# Side-chain edits in a minibinder against CheA

The target is a portion of the bacterial chemotaxis protein CheA, the histidine kinase that relays signals from chemoreceptors. The site is a largely helical surface, with hydrophobic side chains bordered by an acidic stretch near the N-terminus.

Target sequence: MDDLLREILTEAAESLTTLDVELVKLEKTPDDPALLGNIFRMVHTVKGTCGFLGLPRLEAVAHSAENVLGKFRDGELVVTEHAVSLILESIDRIKDILSELEANEAEPDGDDKGLIDLPHLSGPV

Starting binder, 83 residues: QKKKKKKKRKKMQKEFQKLLKRLESVTGVTKIVERLKKAALAILKKAEDDDDDDDDDIDFFMDSMAFLMRVAKRLINRPEKKQ

Predicted starting complex, target first:
């Protein structure tokens, strides 16, 4: 395992643990603007740093979640339990990719189509 | 306000460069240092391209740079010395 990649994965995993706590709070208080802003910033940071460090699959999944969170933050979209659940699935997928990277030194193959297309889902719901 | 944002960015960049020099000295691995520098430049470029009045741009820069600095610190302080 590349030493840089190992430390990136460790730091990202710690960030995702914090994000899990915030997302549980969001399920209970989905209209808290400070909470939405904080969650957006955490996802945005994970997306950006993963992209800059050469993890495009993680970046793509995080980008879709970030778009939905941005619309929630900006008041362009109503926060629903369904939309929050999809963001949680995206975060779980990112965790799965991180685990596979740690085990295999490569991003896993997988079907992220539903998660990457989260902006479409936020419209009709 | 924009002047304060640029000063915070430059201060963080200075701290990051100091950390990278230490990382190179301790590890001797120039490729890792180069990858971290590229990531930091991309973060800076994105923050400058989004140069609007919103404090969220500075928060993105600071959070992203802190992430990279924590990665670099982990590399410097690898627990192999504790074995």
């Amino acid at each position: 395992m590349d030493d840089l990649l190992r430390e990136i994965l460790t730091e990202a995993a710690e960030s995702l643990t914090t994000l899990d706590v915030e997302l549980v709070k969001l399920e209970k208080t989905p209209d808290d603007p400070a909470l939405l802003g904080n969650i957006f910033r955490m996802v945005h940071t994970v997306k950006g740093t993963c992209g800059f460090l050469g993890l495009p699959r993680l970046e793509a999944v995080a980008h879709s979640a970030e778009n939905v969170l941005g619309k929630f933050r900006d008041g362009e979209l109503v926060v629903t339990e369904h939309a929050v659940s999809l963001i949680l699935e995206s975060i779980d997928r990112i965790k799965d990719i991180l685990s596979e990277l740690e085990a295999n030194e490569a991003e896993p193959d997988g079907d992220d189509k539903g998660l990457i297309d989260l902006p479409h889902l936020s419209g009709p719901v | 306000q924009k002047k304060k944002k640029k000063k915070k960015r430059k201060k963080m960049q200075k701290e990051f460069q100091k950390l990278l020099k230490r990382l190179e000295s301790v590890t001797g691995v120039t490729k890792i240092v180069e990858r971290l520098k590229k990531a930091a430049l991309a973060i800076l470029k994105k923050a400058e391209d989004d140069d609007d009045d919103d404090d969220d741009d500075i928060d993105f820069f600071m959070d992203s740079m802190a992430f990279l600095m924590r990665v670099a610190k982990r590399l410097i302080n690898r627990p192999e010395k504790k074995q």

Binder helix 2 initially rests against target Leu4 and Phe52. Binder helix 3 runs from target Arg41, His44 and Thr45, past Ile8, to the acidic Asp3, Glu7, Glu11 and Glu14. All structures and effects described here are computed, and real binding may differ. Each step makes one edit to the parent sequence, meaning the best binder so far.

## Contacts along helices 2 and 3

Step 1 is R35E. Binder Arg35, in helix 2, forms a salt bridge with target Asp2 and lies against Leu4. With this charge reversal, predicted binding holds steady, and the parent sequence is retained. Glu35 gives up the bridge but touches target Met1 and Leu4. The ion pair appears dispensable, perhaps because glutamate still offers a nonpolar stem to Leu4.

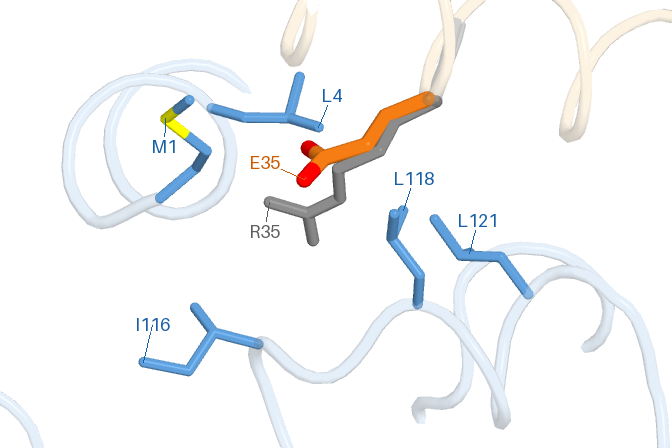
R35E near target Met1 and Leu4, with the old binder laid onto the new pose, the old side chain gray, the new one orange and target residues blue. Each close-up shows one of several predicted models, with close polar atoms joined by dashes; the description keeps to bonds found in a majority of the models.

Step 2 is F67V. Binder Phe67, in helix 3, sits among target Ile8, Glu11, Ala12 and Thr49. The edit is expected to leave the binder about as potent as the parent sequence and is not adopted. Val67 reaches only Glu11 and Thr49, while binder Arg74 trades its salt bridge with target Glu14 for one with Glu7 and hydrogen-bonds to the Glu7 backbone. These polar gains may offset the lost packing.

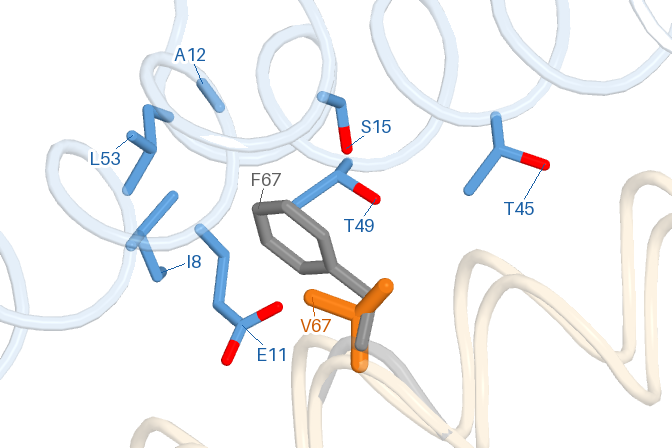
F67V among target Ile8, Glu11, Ala12 and Thr49.

Step 3 is R70M. Binder Arg70, in helix 3, both leans on target Glu11 and pairs with its charge. The predicted result is a setback, and Arg70 stays. The variant has no reliable pose from which to read contacts. Methionine is long and flexible but uncharged, which suggests that the positive charge matters beside this acidic surface.

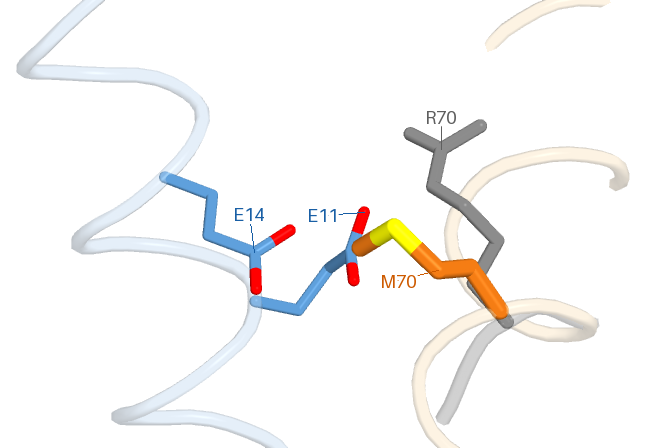
R70M laid onto the earlier design's pose, beside target Glu11 and Glu14.

Step 4 is K46S. Binder Lys46, in helix 2, touches target Phe52 and lies near the like charge of target Lys47. On introducing serine, we see essentially unchanged predicted binding, so the parent sequence stands. Ser46 makes no persistent contact with the target. Relief of repulsion and loss of packing may cancel, or both may be minor.

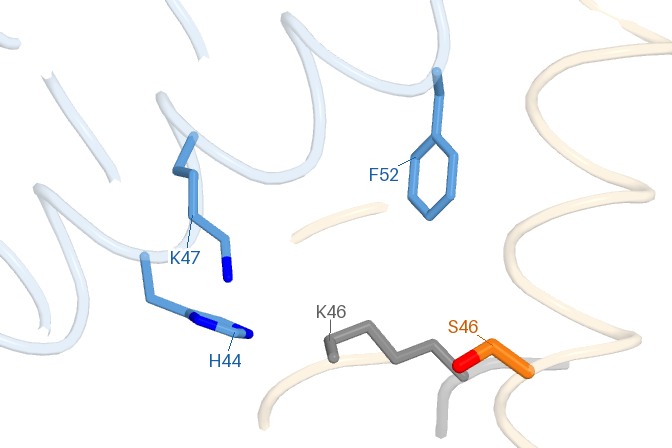
K46S with target His44, Lys47 and Phe52.

Step 5 is A39F. Binder Ala39, in helix 2, only grazes target Phe52 and Leu53. The edit is predicted to make the binder more potent, and the variant becomes the parent sequence. Phe39 spans target Leu4, Ile8 and Phe52, although binder Ile32 and Leu75 lose touch with Leu4. The ring probably fills a hydrophobic space that a methyl group leaves open.

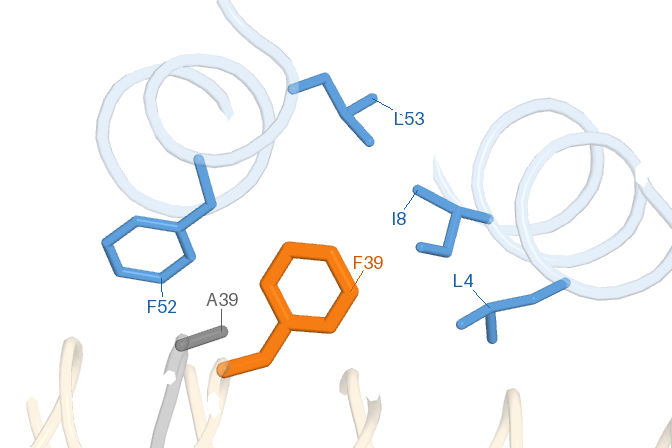
A39F among target Leu4, Ile8, Phe52 and Leu53.

## Around the target's N-terminus

Step 6 is K81I. Binder Lys81, at the far end of helix 3, has no lasting contact with the target. The computed outcome is a neutral change, which is not carried forward. Ile81 meets target Asp3, and amid other small shifts binder Asp56 loses its salt bridge with target Arg73. A hydrocarbon side chain against a peripheral carboxylate presumably offers little.

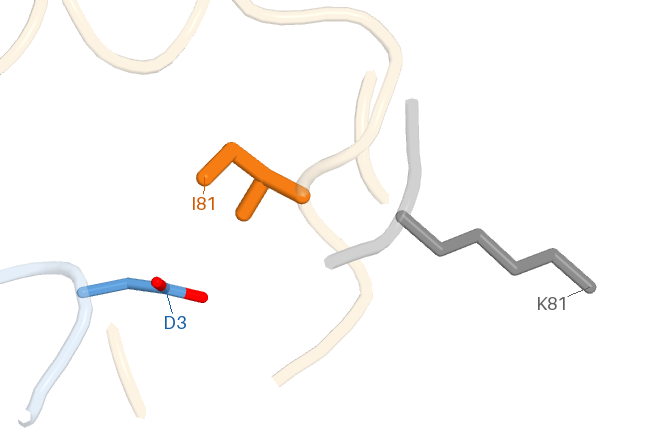
K81I beside target Asp3.

Step 7 is L36H. Binder Leu36, in helix 2, rests on target Leu4. With histidine here, predicted binding is much looser, and the edit is discarded. The binder can no longer be placed with confidence. A rigid, polar imidazole is probably a poor substitute in a leucine-to-leucine contact, and it may also disturb packing within the binder.

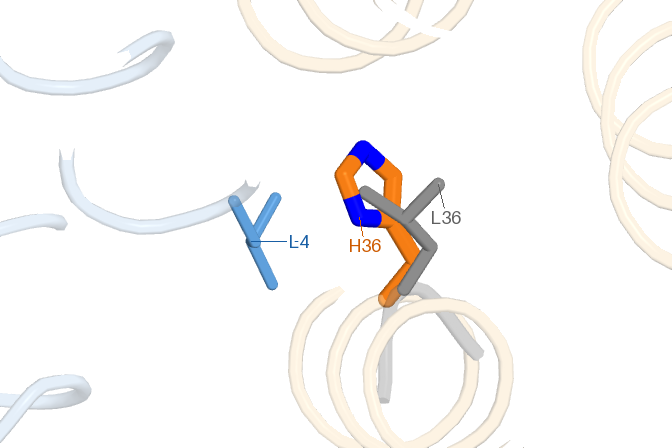
L36H beside target Leu4.

Step 8 is L75Q. Binder Leu75, in helix 3, lies against target Asp3 and Glu7. The edit is expected to render the binder far less potent, so Leu75 is kept. No dependable pose emerges. Although its partners are acidic, leucine probably covers their nonpolar stems at the edge of the Leu4 patch, a role that a polar amide would fill poorly.

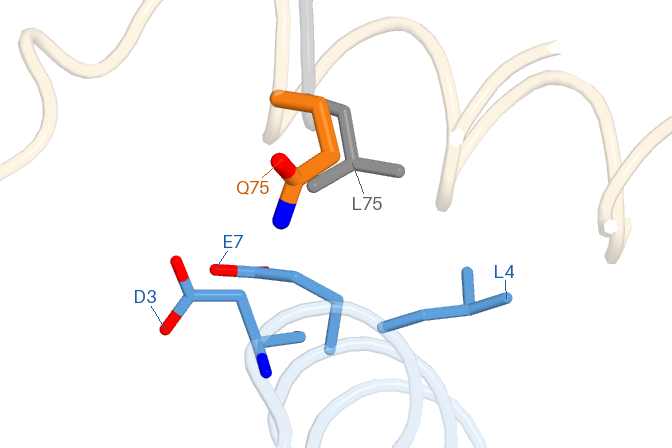
L75Q with target Asp3, Leu4 and Glu7.

Step 9 is R35I. Binder Arg35 still pairs with target Asp2 and touches Leu4. The prediction is a large setback, and the parent sequence is unchanged. The variant's placement is uncertain. Loss of the salt bridge alone is an unlikely cause, since glutamate was tolerated before A39F was introduced. A β-branched, wholly nonpolar side chain may instead suit this helical position poorly.

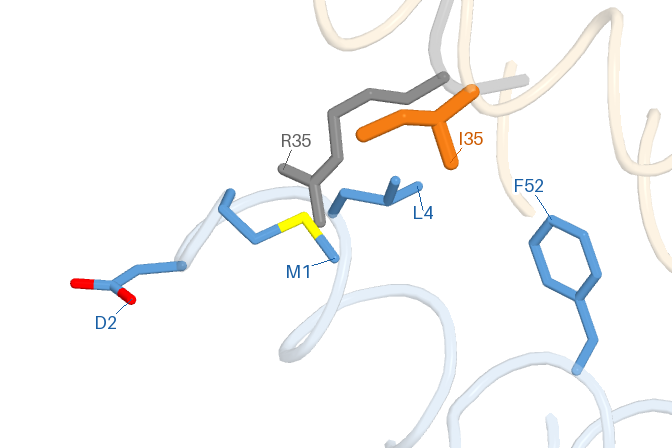
R35I with target Met1, Asp2, Leu4 and Phe52.

Step 10 is R35K, a different replacement for the arginine that contacts target Asp2 and Leu4. With lysine, predicted binding stays level, and Arg35 is retained. Lys35 reproduces both the salt bridge and the packing. Taken together, the variants suggest that position 35 accepts a flexible, charged side chain, with the sign of the charge being secondary.

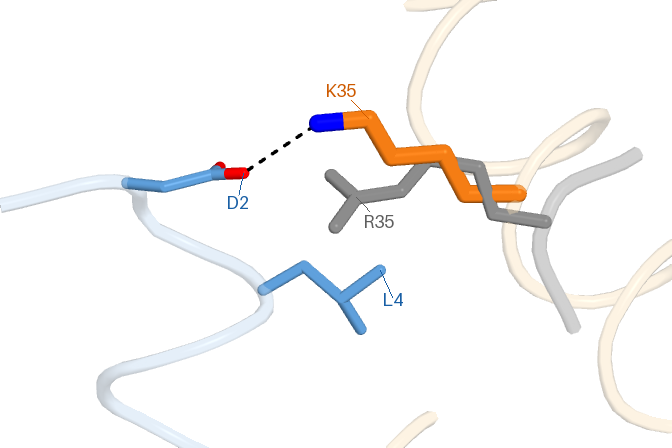
R35K beside target Asp2 and Leu4.

## The middle of the interface and its borders

Step 11 is F67L. Binder Phe67 now contacts target Thr45 as well as Ile8, Glu11, Ala12 and Thr49. The edit is predicted to lower potency and is rejected. Leu67 keeps only Glu11 and Thr45. Reduced packing is a plausible cause, but the still smaller valine was tolerated, and binder Arg74 gains a bridge to target Glu7 in both variants. Valine was tried before A39F, so the background may matter; the contacts do not settle the difference.

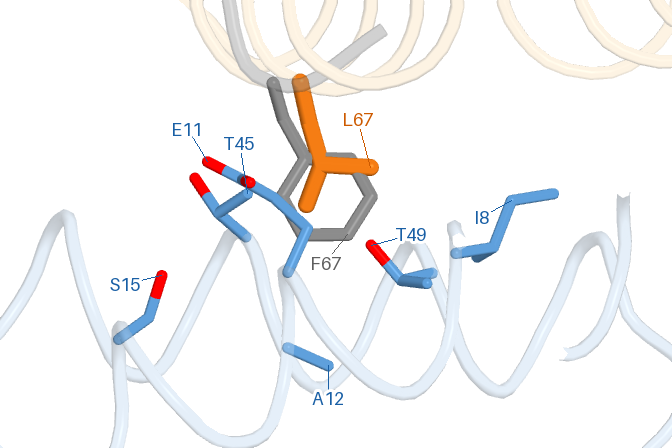
F67L among target Ile8, Glu11, Ala12, Thr45 and Thr49.

Step 12 is A42Y. Binder Ala42, in helix 2, makes no consistent target contact in the current parent sequence. The modelled result is an improvement, and the edit is carried forward with A39F. Tyr42 lies on target Gly51 and Phe52, and binder Phe39 now reaches target Thr49, while binder Ile43 leaves Phe52. Glycine has no side chain, so it likely leaves a shallow surface that a flat ring can cover.

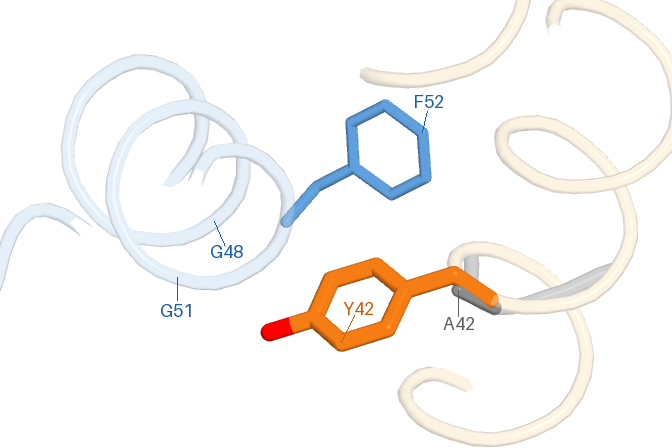
A42Y with target Gly48, Gly51 and Phe52.

Step 13 is D56E. Binder Asp56, in the acidic run leading into helix 3, has at this point no stable contact with the target. On lengthening it to glutamate, we see about the same predicted binding, and the parent sequence stands. Glu56 finds no lasting partner either, as is reasonable for a conservative edit away from the contact surface.

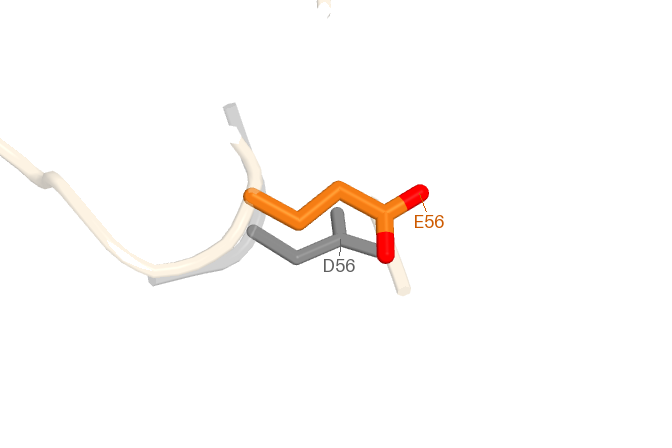
D56E, with no target residue close enough to be drawn.

Step 14 is Y42T. Binder Tyr42 covers target Gly51 and Phe52. The edit is expected to leave the binder less potent, so tyrosine stays. Thr42 touches only Phe52. Binder Ile43 regains its contact with that residue, but binder Phe39 loses target Thr49. Like alanine, threonine seems too short to cover the glycine surface, and its hydroxyl does not make up for the ring.

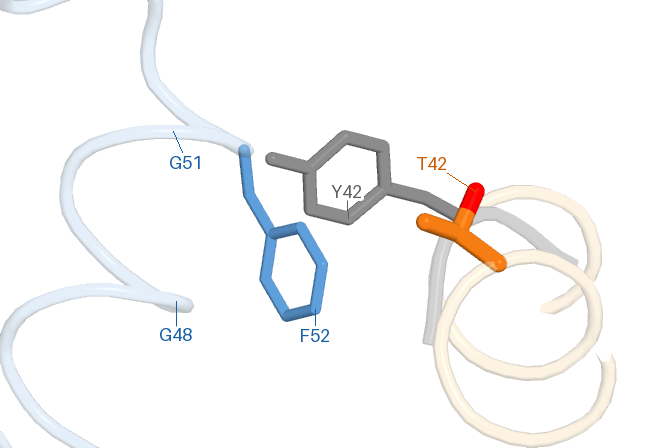
Y42T with target Gly48, Gly51 and Phe52.

Step 15 is V71L. Binder Val71, in helix 3, nestles among target Glu7, Ile8 and Glu11. The computed outcome is a large setback, and the edit is dropped. No well-defined complex is obtained. Both side chains are hydrophobic, so shape is the likelier cause: the longer leucine may not fit where the two helices approach closely.

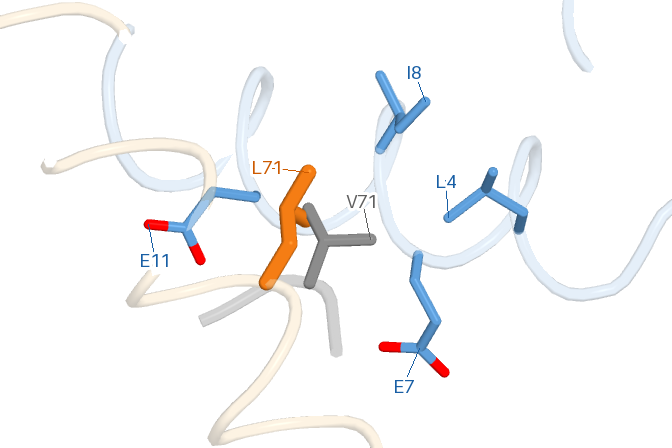
V71L among target Leu4, Glu7, Ile8 and Glu11.

## The ends of helix 3 and the flank of helix 2

Step 16 is F60A. Binder Phe60, early in helix 3, lies against target Phe40 and His44. With the ring removed, predicted binding is tighter, and the variant becomes the parent sequence. Ala60 just brushes target Arg41 and His44. Elsewhere, binder Lys38 meets target Phe52, binder Tyr42 reaches target Gly48, and binder Asp56 pairs with target Arg73, while binder Ile58 leaves Arg41. The bulky ring may have kept the rest of the binder from settling against the target.

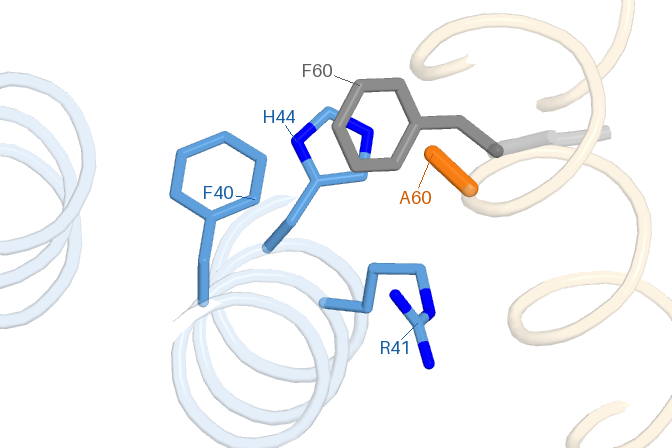
F60A with target Phe40, Arg41 and His44.

Step 17 is P79Y. Binder Pro79, near the end of helix 3, has no sustained target contact. The edit is predicted to raise potency and joins the parent sequence. Tyr79 rests against target Asp3 and hydrogen-bonds to it, while binder Arg78 loses its packing against target Glu7. Tyrosine offers both surface and a hydrogen-bond donor to the aspartate. Removing proline may also ease the helical backbone, and this step cannot separate the two effects.

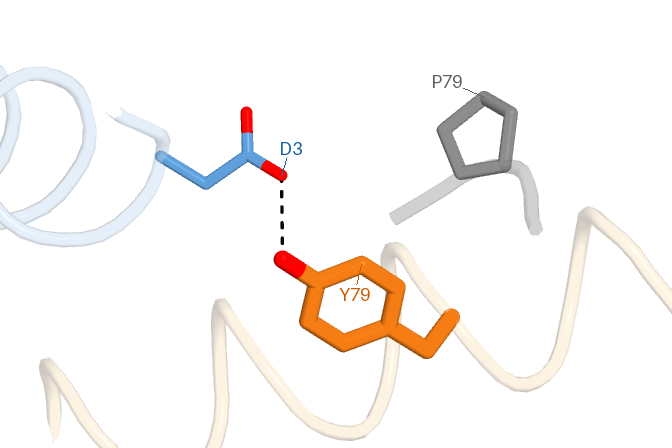
P79Y beside target Asp3, with the old binder laid onto the new pose.

Step 18 repeats D56E on the updated parent sequence, in which binder Asp56 is only marginally in contact with target Arg73. The prediction is a neutral change, and Asp56 is kept. Glu56 packs against Arg73 and forms a salt bridge with it, but also approaches the negative charge of target Asp74. Attraction and repulsion may roughly balance.

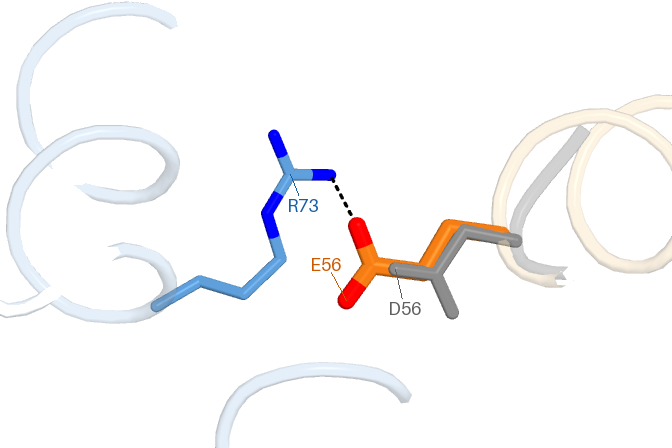
D56E beside target Arg73.

Step 19 is K37L. Binder Lys37, in helix 2, does not regularly touch the target. With leucine in its place, predicted binding is looser, and the edit is rejected. Leu37 does not engage the target either, and binder Lys82 gains a salt bridge with target Asp3. These contacts do not explain the decline, which might reflect an effect on the binder's own fold or overall charge.

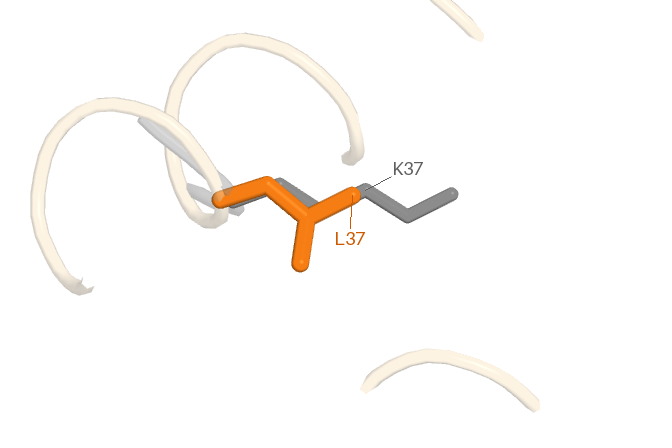
K37L, with no target residue near enough to be shown.

## The resulting interface

The best design overall is A39F+A42Y+F60A+P79Y. It is predicted to bind far better than the starting design, with a confidently modelled interface.

Final binder: QKKKKKKKRKKMQKEFQKLLKRLESVTGVTKIVERLKKFALYILKKAEDDDDDDDDDIDAFMDSMAFLMRVAKRLINRYEKKQ

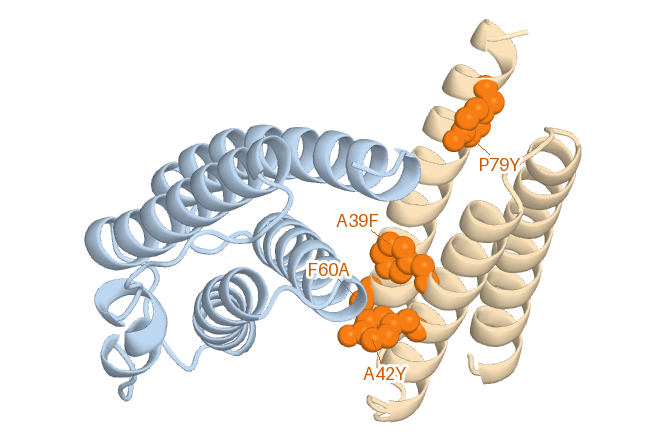
The final complex, with the target pale blue, the binder pale orange and the side chains that differ from the start as orange spheres.

On helix 2, the predictions favor aromatic coverage of the target's nonpolar patch. Binder Phe39 meets target Ile8, Thr49 and Phe52, and binder Tyr42 covers target Gly48 and Phe52. Beside target Leu4, they favor leucine over histidine at binder position 36, and a flexible, charged residue over isoleucine at 35.

On helix 3, they favor a close fit: phenylalanine over leucine at 67, compact valine at 71, nonpolar leucine at 75, and alanine over phenylalanine at 60, near target Arg41. The acidic border is met by binder Arg70, Arg74 and Arg78, which together pair with target Asp3, Glu7, Glu11 and Glu14; of these arginines, only Arg70 was tested. Binder Tyr79 adds a hydrogen bond to target Asp3.

The predictions argue against polar replacements at binder positions 36 and 75, extra length at 71, a small side chain at 42, and uncharged substitutes such as methionine at 70 or leucine at 37. The edits tried at peripheral positions 46, 56 and 81 make little predicted difference, even when they add a contact. Across the site, the predictions favor filling open hydrophobic surface without crowding places where the helices already lie close.